# Antibody Fv design against the KTSC domain-containing protein from Comamonas

Target sequence: MEAPTQPFPGGVDMEIRQLHSSAISRAGFDAQTGVLRIWFTSDPAQGYDFFRVPPAVWQGLLSAPSAGRYFHAHIEKQYAAR

Starting Fv, numbered sequentially along each chain: VH: QVQLVQSGAEVKKPGSSVKVSCKASGGTLGKDYVSWVRQAPGQGLEWMGWIIPTSGSANYAQKFQGRVIITADESSNTAYMELNSLKSEDTAVYYCAKEIYTLVFSDDDVTVEMNVIWGQGTMVTVSS VL: DIVLTQTPLSLPVSLGDQASISCRSSQSLLDNGVLYQLHWYLQKPGQSPKLLIYKVSNRASGVPDRFSGSGSGTDFTLKISRVEAEDLGVYFCSQTANPYQDTFGAGTKLELK

The two are predicted to dock like this:
């Protein structure tokens, strides 16, 4: 089944990973919608969504030597946030 | 600081269309959402839709689907809202609003700051 | 659509009073253990709206600390610890939890008795 265009509400179950990063506590990705969710260590209860993120960028975040630097370089200024 | 300057007031007849512009100065429209919100006289705020200016991806409130077109032109740093088939009920002030997310990195943490910058509003009057 | 219901619609105050404004959503704004996308705006007479509080409890830049936001699930509150004349106007809550159908509350007018 092709991904739905508007995965809300009911909480689309995204793949969530704990990160060992001074800046990012965990991140989630919904491959069906391209939504990347980032929780920063300063406020771990508040996620921030980034939209239309390619799966390759998600995999890059997971594999990067520094998730924080990867985020700053490849995500922060590239994708709309909410 | 980014400012949004909208086109001037318009008087329209029922059945016509209006296209309101929203130009960013002191910065770019950027990657974050630009929303259009209207306010009929003495009434509350009504969301019409948003656009992601860099991709051109737009989404509309169900009430306006089929009548509203939201676009952005990166080269002129301007967003537009066009409302077709105007009715007297469409008499309102039309606002554009730009969301701005700023991440502040420090040795100890990352903080997120958000703001929303509003244009001055454009009065559209629909009368016969 | 997520309906936001504000109470009261009109809130008469004296300067120096505490004020409390409620915003209730028709469905929970909690998404998969994640943030509430519930925001507060102030519109002073003749002006565009201005962001006060984003994501329930975060003050926007330049907003005095007498403003605070709280809540969870479906119930959200904006509080003003000591009302000043510059605080008069209409307060709106808004939600972006459904990013494809943003909505606003009907507004609460904060006005002098």
């Amino acid at each position: 089944m092709e991904a739905p265009t508007q995965p809300f509400p009911g909480g689309v179950d995204m793949e969530i990973r704990q990160l060992h990063s001074s800046a990012i506590s965990r991140a989630g990705f919904d491959a069906q919608t391209g939504v990347l969710r980032i929780w920063f260590t300063s406020d771990p209860a508040q996620g921030y969504d980034f939209f239309r993120v390619p799966p390759a960028v998600w995999q890059g975040l997971l594999s990067a030597p520094s998730a924080g630097r990867y985020f700053h370089a490849h995500i922060e200024k590239q994708y709309a946030a909410r | 600081q980014v400012q949004l300057v909208q086109s001037g007031a318009e008087v329209k007849k029922p059945g016509s269309s209006v296209k309101v512009s929203c130009k960013a100065s002191g910065g770019t429209l950027g990657k974050d959402y630009v929303s259009w919100v209207r306010q009929a006289p003495g009434q509350g705020l009504e969301w019409m839709g948003w656009i992601i200016p860099t991709s051109g991806s737009a989404n509309y409130a169900q009430k306006f689907q089929g009548r509203v077109i939201i676009t952005a032109d990166e080269s002129s740093n301007t967003a537009y809202m066009e409302l077709n088939s105007l009715k007297s009920e469409d008499t309102a002030v039309y606002y554009c609003a730009k969301e701005i997310y700023t991440l502040v990195f420090s040795d100890d943490d990352v903080t997120v700051e958000m703001n929303v910058i509003w244009g001055q509003g454009t009065m559209v009057t629909v009368s016969s | 659509d997520i309906v936001l219901t504000q109470t009261p619609l009109s809130l008469p105050v004296s300067l120096g009073d505490q004020a409390s404004i409620s915003c209730r959503s028709s469905q929970s704004l909690l998404d998969n253990g994640v943030l509430y996308q519930l925001h507060w705006y102030l519109q002073k007479p003749g002006q565009s709206p201005k962001l006060l509080i984003y994501k329930v409890s975060n003050r926007a830049s330049g907003v005095p600390d007498r403003f605070s936001g709280s809540g969870s699930g479906t119930d959200f509150t904006l509080k003003i610890s000591r009302v000043e004349a510059e605080d008069l106007g209409v307060y709106f809550c808004s939600q972006t939890a459904n990013p494809y159908q943003d909505t606003f509350g009907a507004g609460t007018k904060l006005e002098l008795k």

Every structure and change in binding described here was predicted by computation, and none was measured in the lab.

## The target's C-terminal tail and R52

The first candidate carried the heavy-chain mutation H:S57E and the light-chain mutation L:D102F, and it ranked far worse than the starting baseline. H:S57 had grazed target R52, and L:D102 had formed a salt bridge with the terminal R82 (target residues carry no prefix). The new complex could not be placed reliably, so the loss of that charge pair was only a plausible cause.

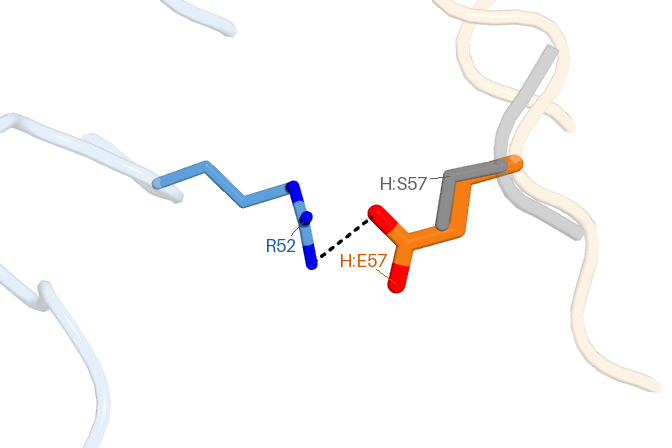
H:S57E near target R52, with the old side chain gray, the new one orange and target residues blue. Dashes in these pictures mark polar contacts in a single prediction; only those that persist from model to model count as bonds in the text.

With H:D32G and H:S35A, the modelled interface deteriorated. Glycine gave up the aspartate's hydrogen bond to the A81 backbone, alanine lost a faint contact with R82, and neighboring H:K31 let go of Y79. The hold on the target's tail appeared to loosen.

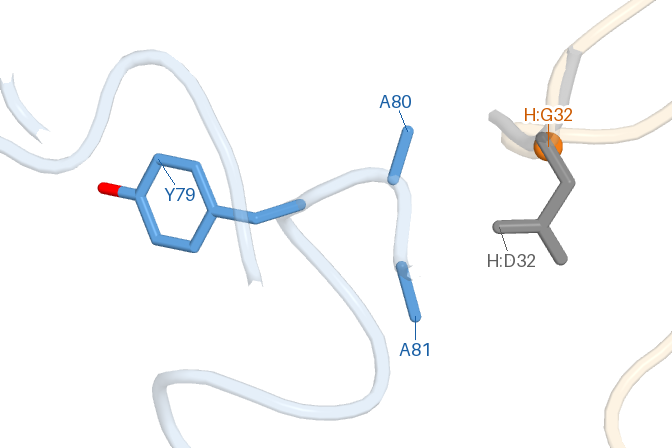
H:D32G beside target Y79, A80 and A81.

Pairing H:S55D with H:E99V also ranked worse. H:D55 turned a marginal contact with R52 into a salt bridge, while valine removed the bridge from H:E99 to R82. The new charge pair apparently could not make up for the old one.

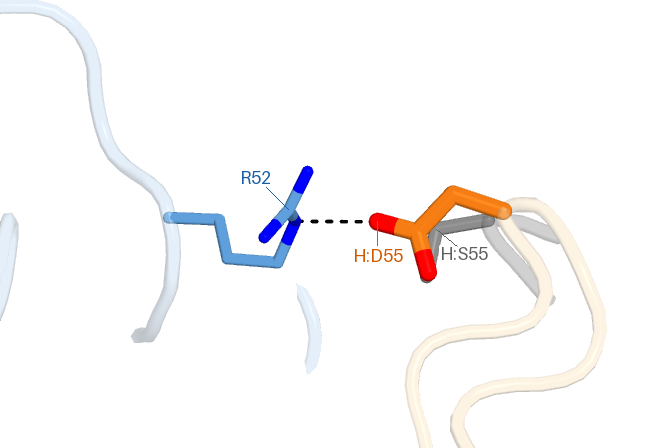
H:S55D beside target R52.

H:S35N and H:S106D improved the modelled interface, and both entered the baseline. Where serine had only brushed R82, the longer asparagine formed a hydrogen bond with it. Position H:106 had no stable target contact before or after, making H:N35 the likelier contributor, although neither mutation was tested alone.

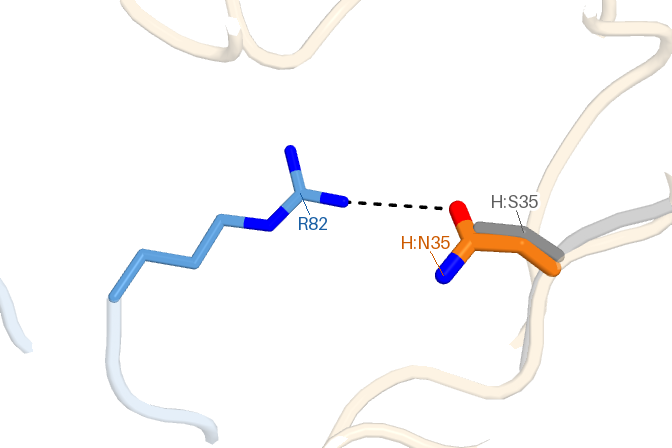
H:S35N beside target R82.

## The light-chain loops and both flanks of the tail

A candidate with H:N59D and L:D31M ranked about level with the new baseline and was not kept. It lost the hydrogen bond from H:N59 to Q6 and the salt bridge from L:D31 to R37. These polar contacts seemed dispensable, or were offset as L:V34 settled against R37.

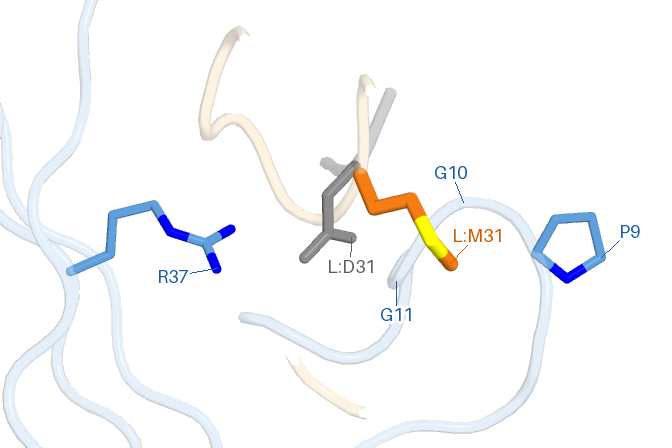
L:D31M with target P9, G10, G11 and R37.

The modelled interface deteriorated sharply under H:D32E and L:K55R. Glutamate lost the hydrogen bond to A81, and arginine still lay against Q46 and Y48 but lacked the lysine's bonds to the G47 and R82 backbones. Both mutations preserved charge, which suggested that side-chain length and geometry mattered.

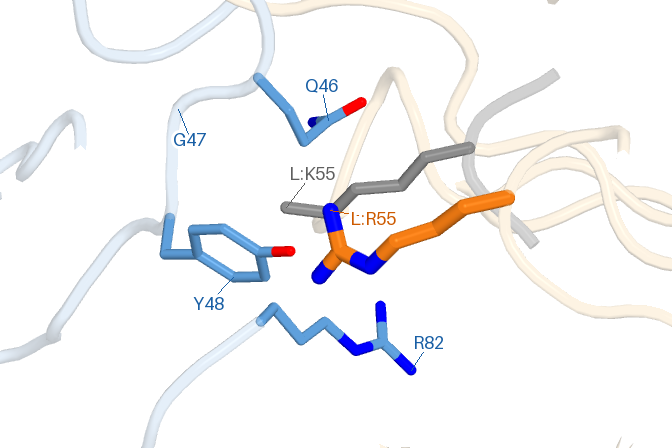
L:K55R with target Q46, G47, Y48 and R82.

H:K31I together with H:V110A ranked worse. Isoleucine rested along Q78 to A80 but could not reproduce the lysine's hydrogen bonds to the E76 and Y79 backbones, and H:D32 lost its bond to A81. The small H:A110 kept its backbone bond to S42 but no longer reached F40.

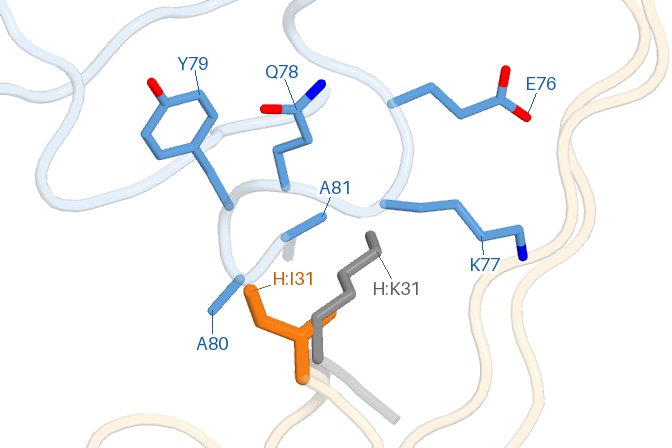
H:K31I along target E76 to A81.

The combination of H:E99H and L:N58S ranked far worse. Histidine abolished the salt bridge to R82, and L:K55 lost its bond to that residue's backbone. Since L:N58 had only skimmed D43 and Q46, the disruption around R82 was the more likely cause.

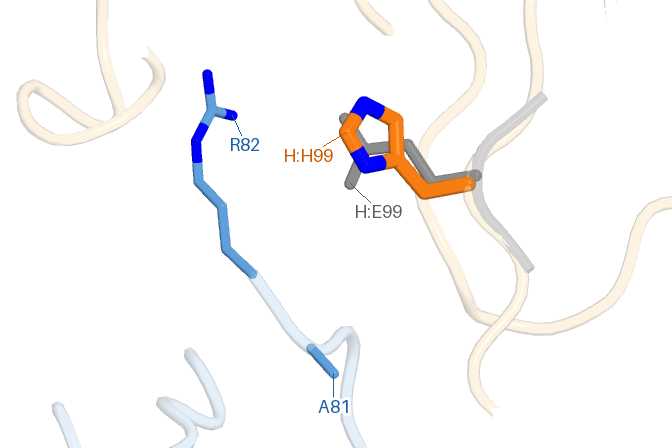
H:E99H beside target A81 and R82.

When H:D32G was paired with L:N58H, the modelled interface deteriorated. The histidine gained a hydrogen bond to D43, but glycine again lost the bond to A81, and H:K31 lost its bonds to E76 and Y79. H:D32 may therefore have helped to position its neighbor as well.

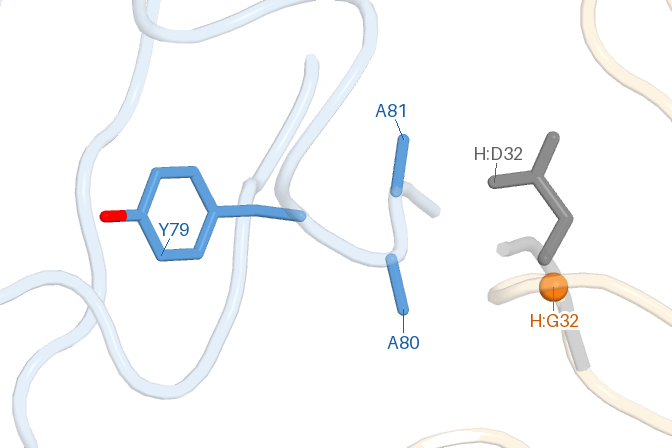
H:D32G with target Y79, A80 and A81.

L:D31K and L:L35P left the ranking essentially unchanged, and the baseline stood. Lysine lay against G11 in place of the aspartate's salt bridge to R37, while proline traded the leucine's contacts with R37 and G47 for a glancing one with Q46. This edge of CDR-L1 seemed to tolerate even a charge reversal.

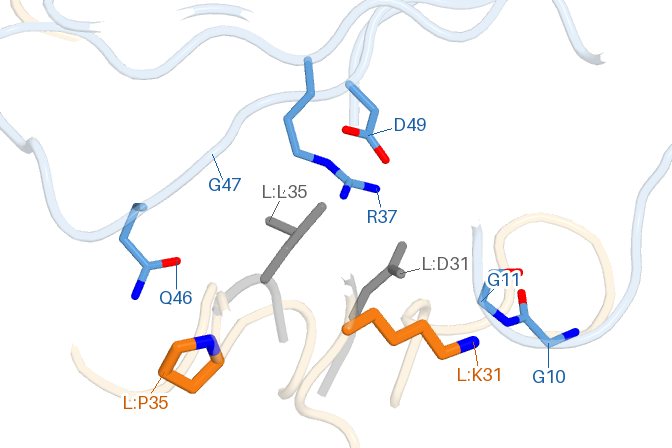
L:L35P and L:D31K near target G11, R37, Q46 and G47.

## The aromatic surface around F51, Y48 and F71

The candidate carrying H:Y33P and L:Y100L ranked worse. The H:Y33 ring had covered F51, A80 and R82, whereas proline scarcely reached A81. L:L100 retained Q6 but lost P9. Reduced aromatic packing could explain the decline, though proline might also have strained the loop.

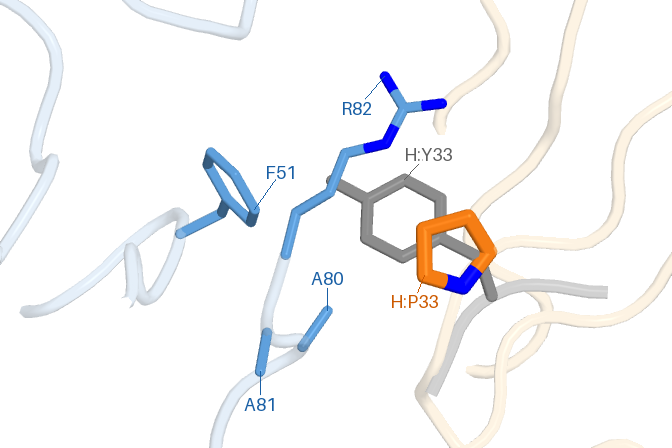
H:Y33P with target F51, A80, A81 and R82.

L:K55H with L:Y100S made the modelled interface deteriorate. Histidine kept only the contact with Y48, giving up Q46 and the hydrogen bonds to the G47 and R82 backbones. Serine lost the tyrosine's contacts with Q6 and P9, so either mutation could have been responsible.

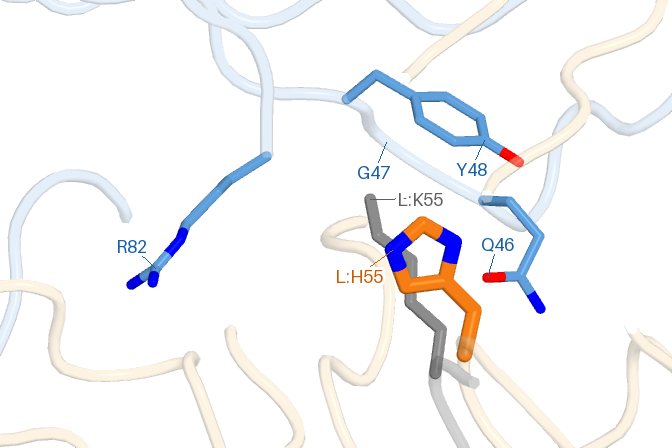
L:K55H with target Q46, G47, Y48 and R82.

H:E99Q plus H:L103N ranked far worse. Glutamine, similar in shape to glutamate but neutral, bonded to the A81 backbone instead of pairing with R82. Asparagine gained a hydrogen bond to E76 but lost the leucine's contact with F71. New hydrogen bonds seemed a poor exchange for a charge pair and hydrophobic packing.

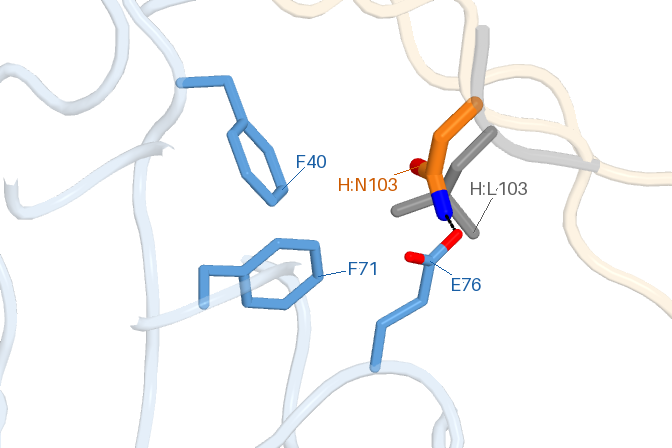
H:L103N with target F40, F71 and E76.

With H:S57V and H:V110L, the ranking held about steady, and neither was carried forward. Valine sat more closely against R52 than serine had, and leucine added F71 while keeping F40 and S42. Contacts lost elsewhere, from H:D108 to S22 and from L:L35 to G47, may have cancelled these gains.

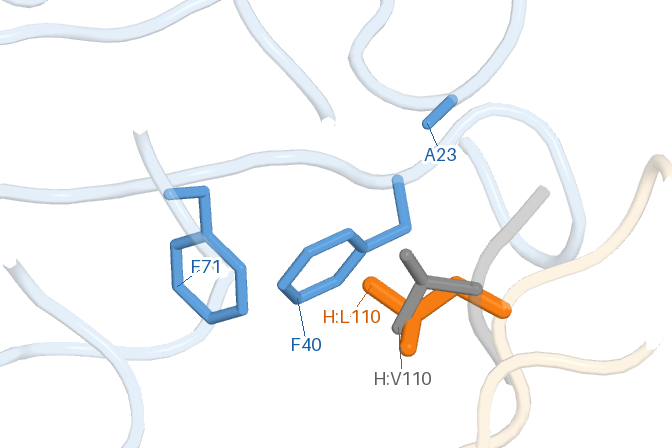
H:V110L with target A23, F40 and F71.

H:Y33F and H:S57Y ranked better and joined the baseline. Phenylalanine preserved the contacts with F51, A80 and R82, suggesting that the hydroxyl was unnecessary. H:Y57 leaned on R52, which serine had hardly reached, and hydrogen-bonded to the M1 backbone. The L:P99 backbone also gained a bond to R82. The benefit could not be assigned to either mutation alone.

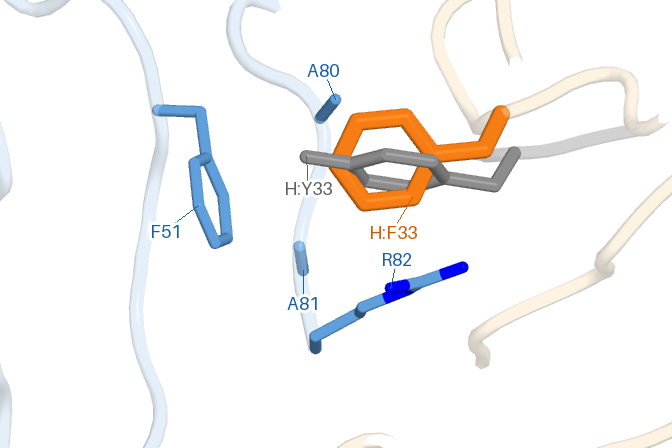
H:Y33F with target F51, A80, A81 and R82.

## The rim around R37, Q46 and Q6

After L:N32T and L:Y36K, the modelled interface improved, and this candidate became the baseline. The local contacts did not explain why: L:T32 lost the asparagine's backbone bond to R37, and L:K36 only grazed Q46, where tyrosine had made no stable contact. The effect may have been indirect, since H:L103 gained packing against Y48 and F50, and H:V110 against Y48.

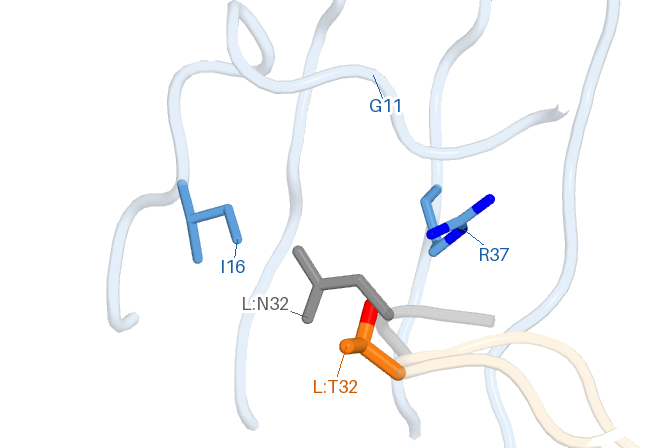
L:N32T with target G11, I16 and R37.

A candidate combining H:Y101W and L:Y100V ranked worse. Tryptophan kept A81 and R82 and added Y48, while valine lost the tyrosine's contacts with Q6 and F51. The hydrogen bonds from H:D32 to A81 and from H:N35 to R82 also disappeared, perhaps because the larger ring displaced the tail.

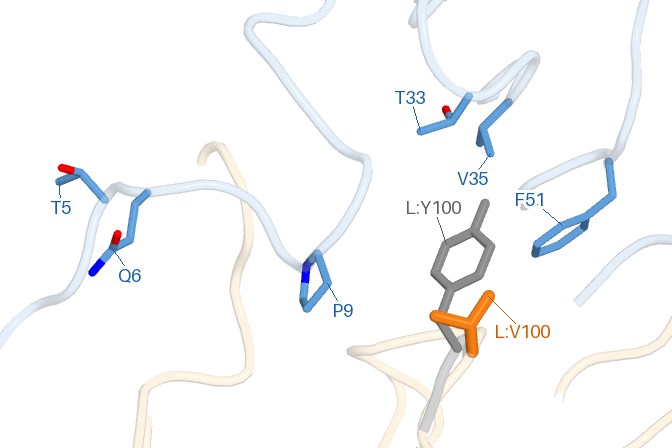
L:Y100V near target Q6, P9 and F51.

The modelled interface deteriorated with H:D32G and L:L35F. L:F35 stayed against Q46 but lost the backbone hydrogen bond to it. Glycine once more removed the bond to A81, and H:K31 again lost its bond to Y79. This recurrence with different partner mutations pointed to H:D32G as a liability.

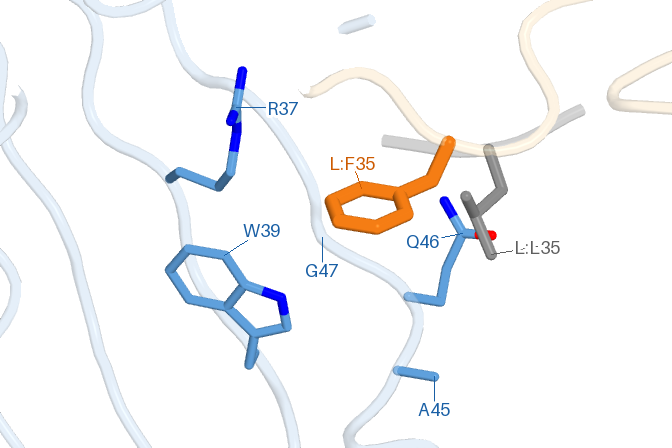
L:L35F near target R37, W39, Q46 and G47.

## The whole interface

The best design combined H:Y33F, H:S35N, H:S57Y, H:S106D, L:N32T and L:Y36K. It ranked far better than the starting Fv, and its interface was predicted with confidence.

Final Fv: VH: QVQLVQSGAEVKKPGSSVKVSCKASGGTLGKDFVNWVRQAPGQGLEWMGWIIPTSGYANYAQKFQGRVIITADESSNTAYMELNSLKSEDTAVYYCAKEIYTLVFDDDDVTVEMNVIWGQGTMVTVSS VL: DIVLTQTPLSLPVSLGDQASISCRSSQSLLDTGVLKQLHWYLQKPGQSPKLLIYKVSNRASGVPDRFSGSGSGTDFTLKISRVEAEDLGVYFCSQTANPYQDTFGAGTKLELK

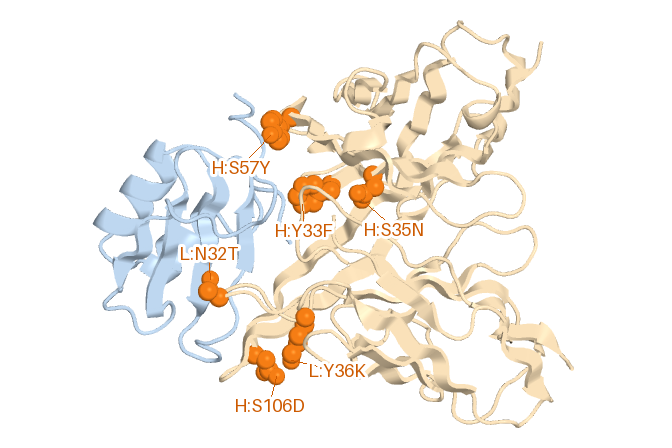
The final complex, with the target pale blue, the binder pale orange and side chains that differ from the start as orange spheres.

The predictions favored a binder that enclosed the target's C-terminal tail. R82 was held by the acidic H:E99 and L:D102, an amide at H:35, and aromatic rings at H:33 and H:101, while H:K31 and the short H:D32 hydrogen-bonded to the tail's backbone. Hydrophobic side chains at H:103, H:105, H:110 and H:112 covered the patch formed by F40, Y48, F50 and F71. Tyrosines suited H:57, against R52, and L:100, against Q6 and F51.

Because mutations came in pairs, the lessons for single positions remained inferences. The predictions disfavored removing either acid near R82, replacing H:D32 with glycine or glutamate, losing the rings at H:33 or L:100, and making H:103 polar. Candidates that enlarged H:Y101 or replaced H:K31 or L:K55 also ranked worse, although L:K55 was no longer among the final design's main contacts. CDR-L1 appeared to offer the most room for variation, provided the modelled hold on the tail stayed intact.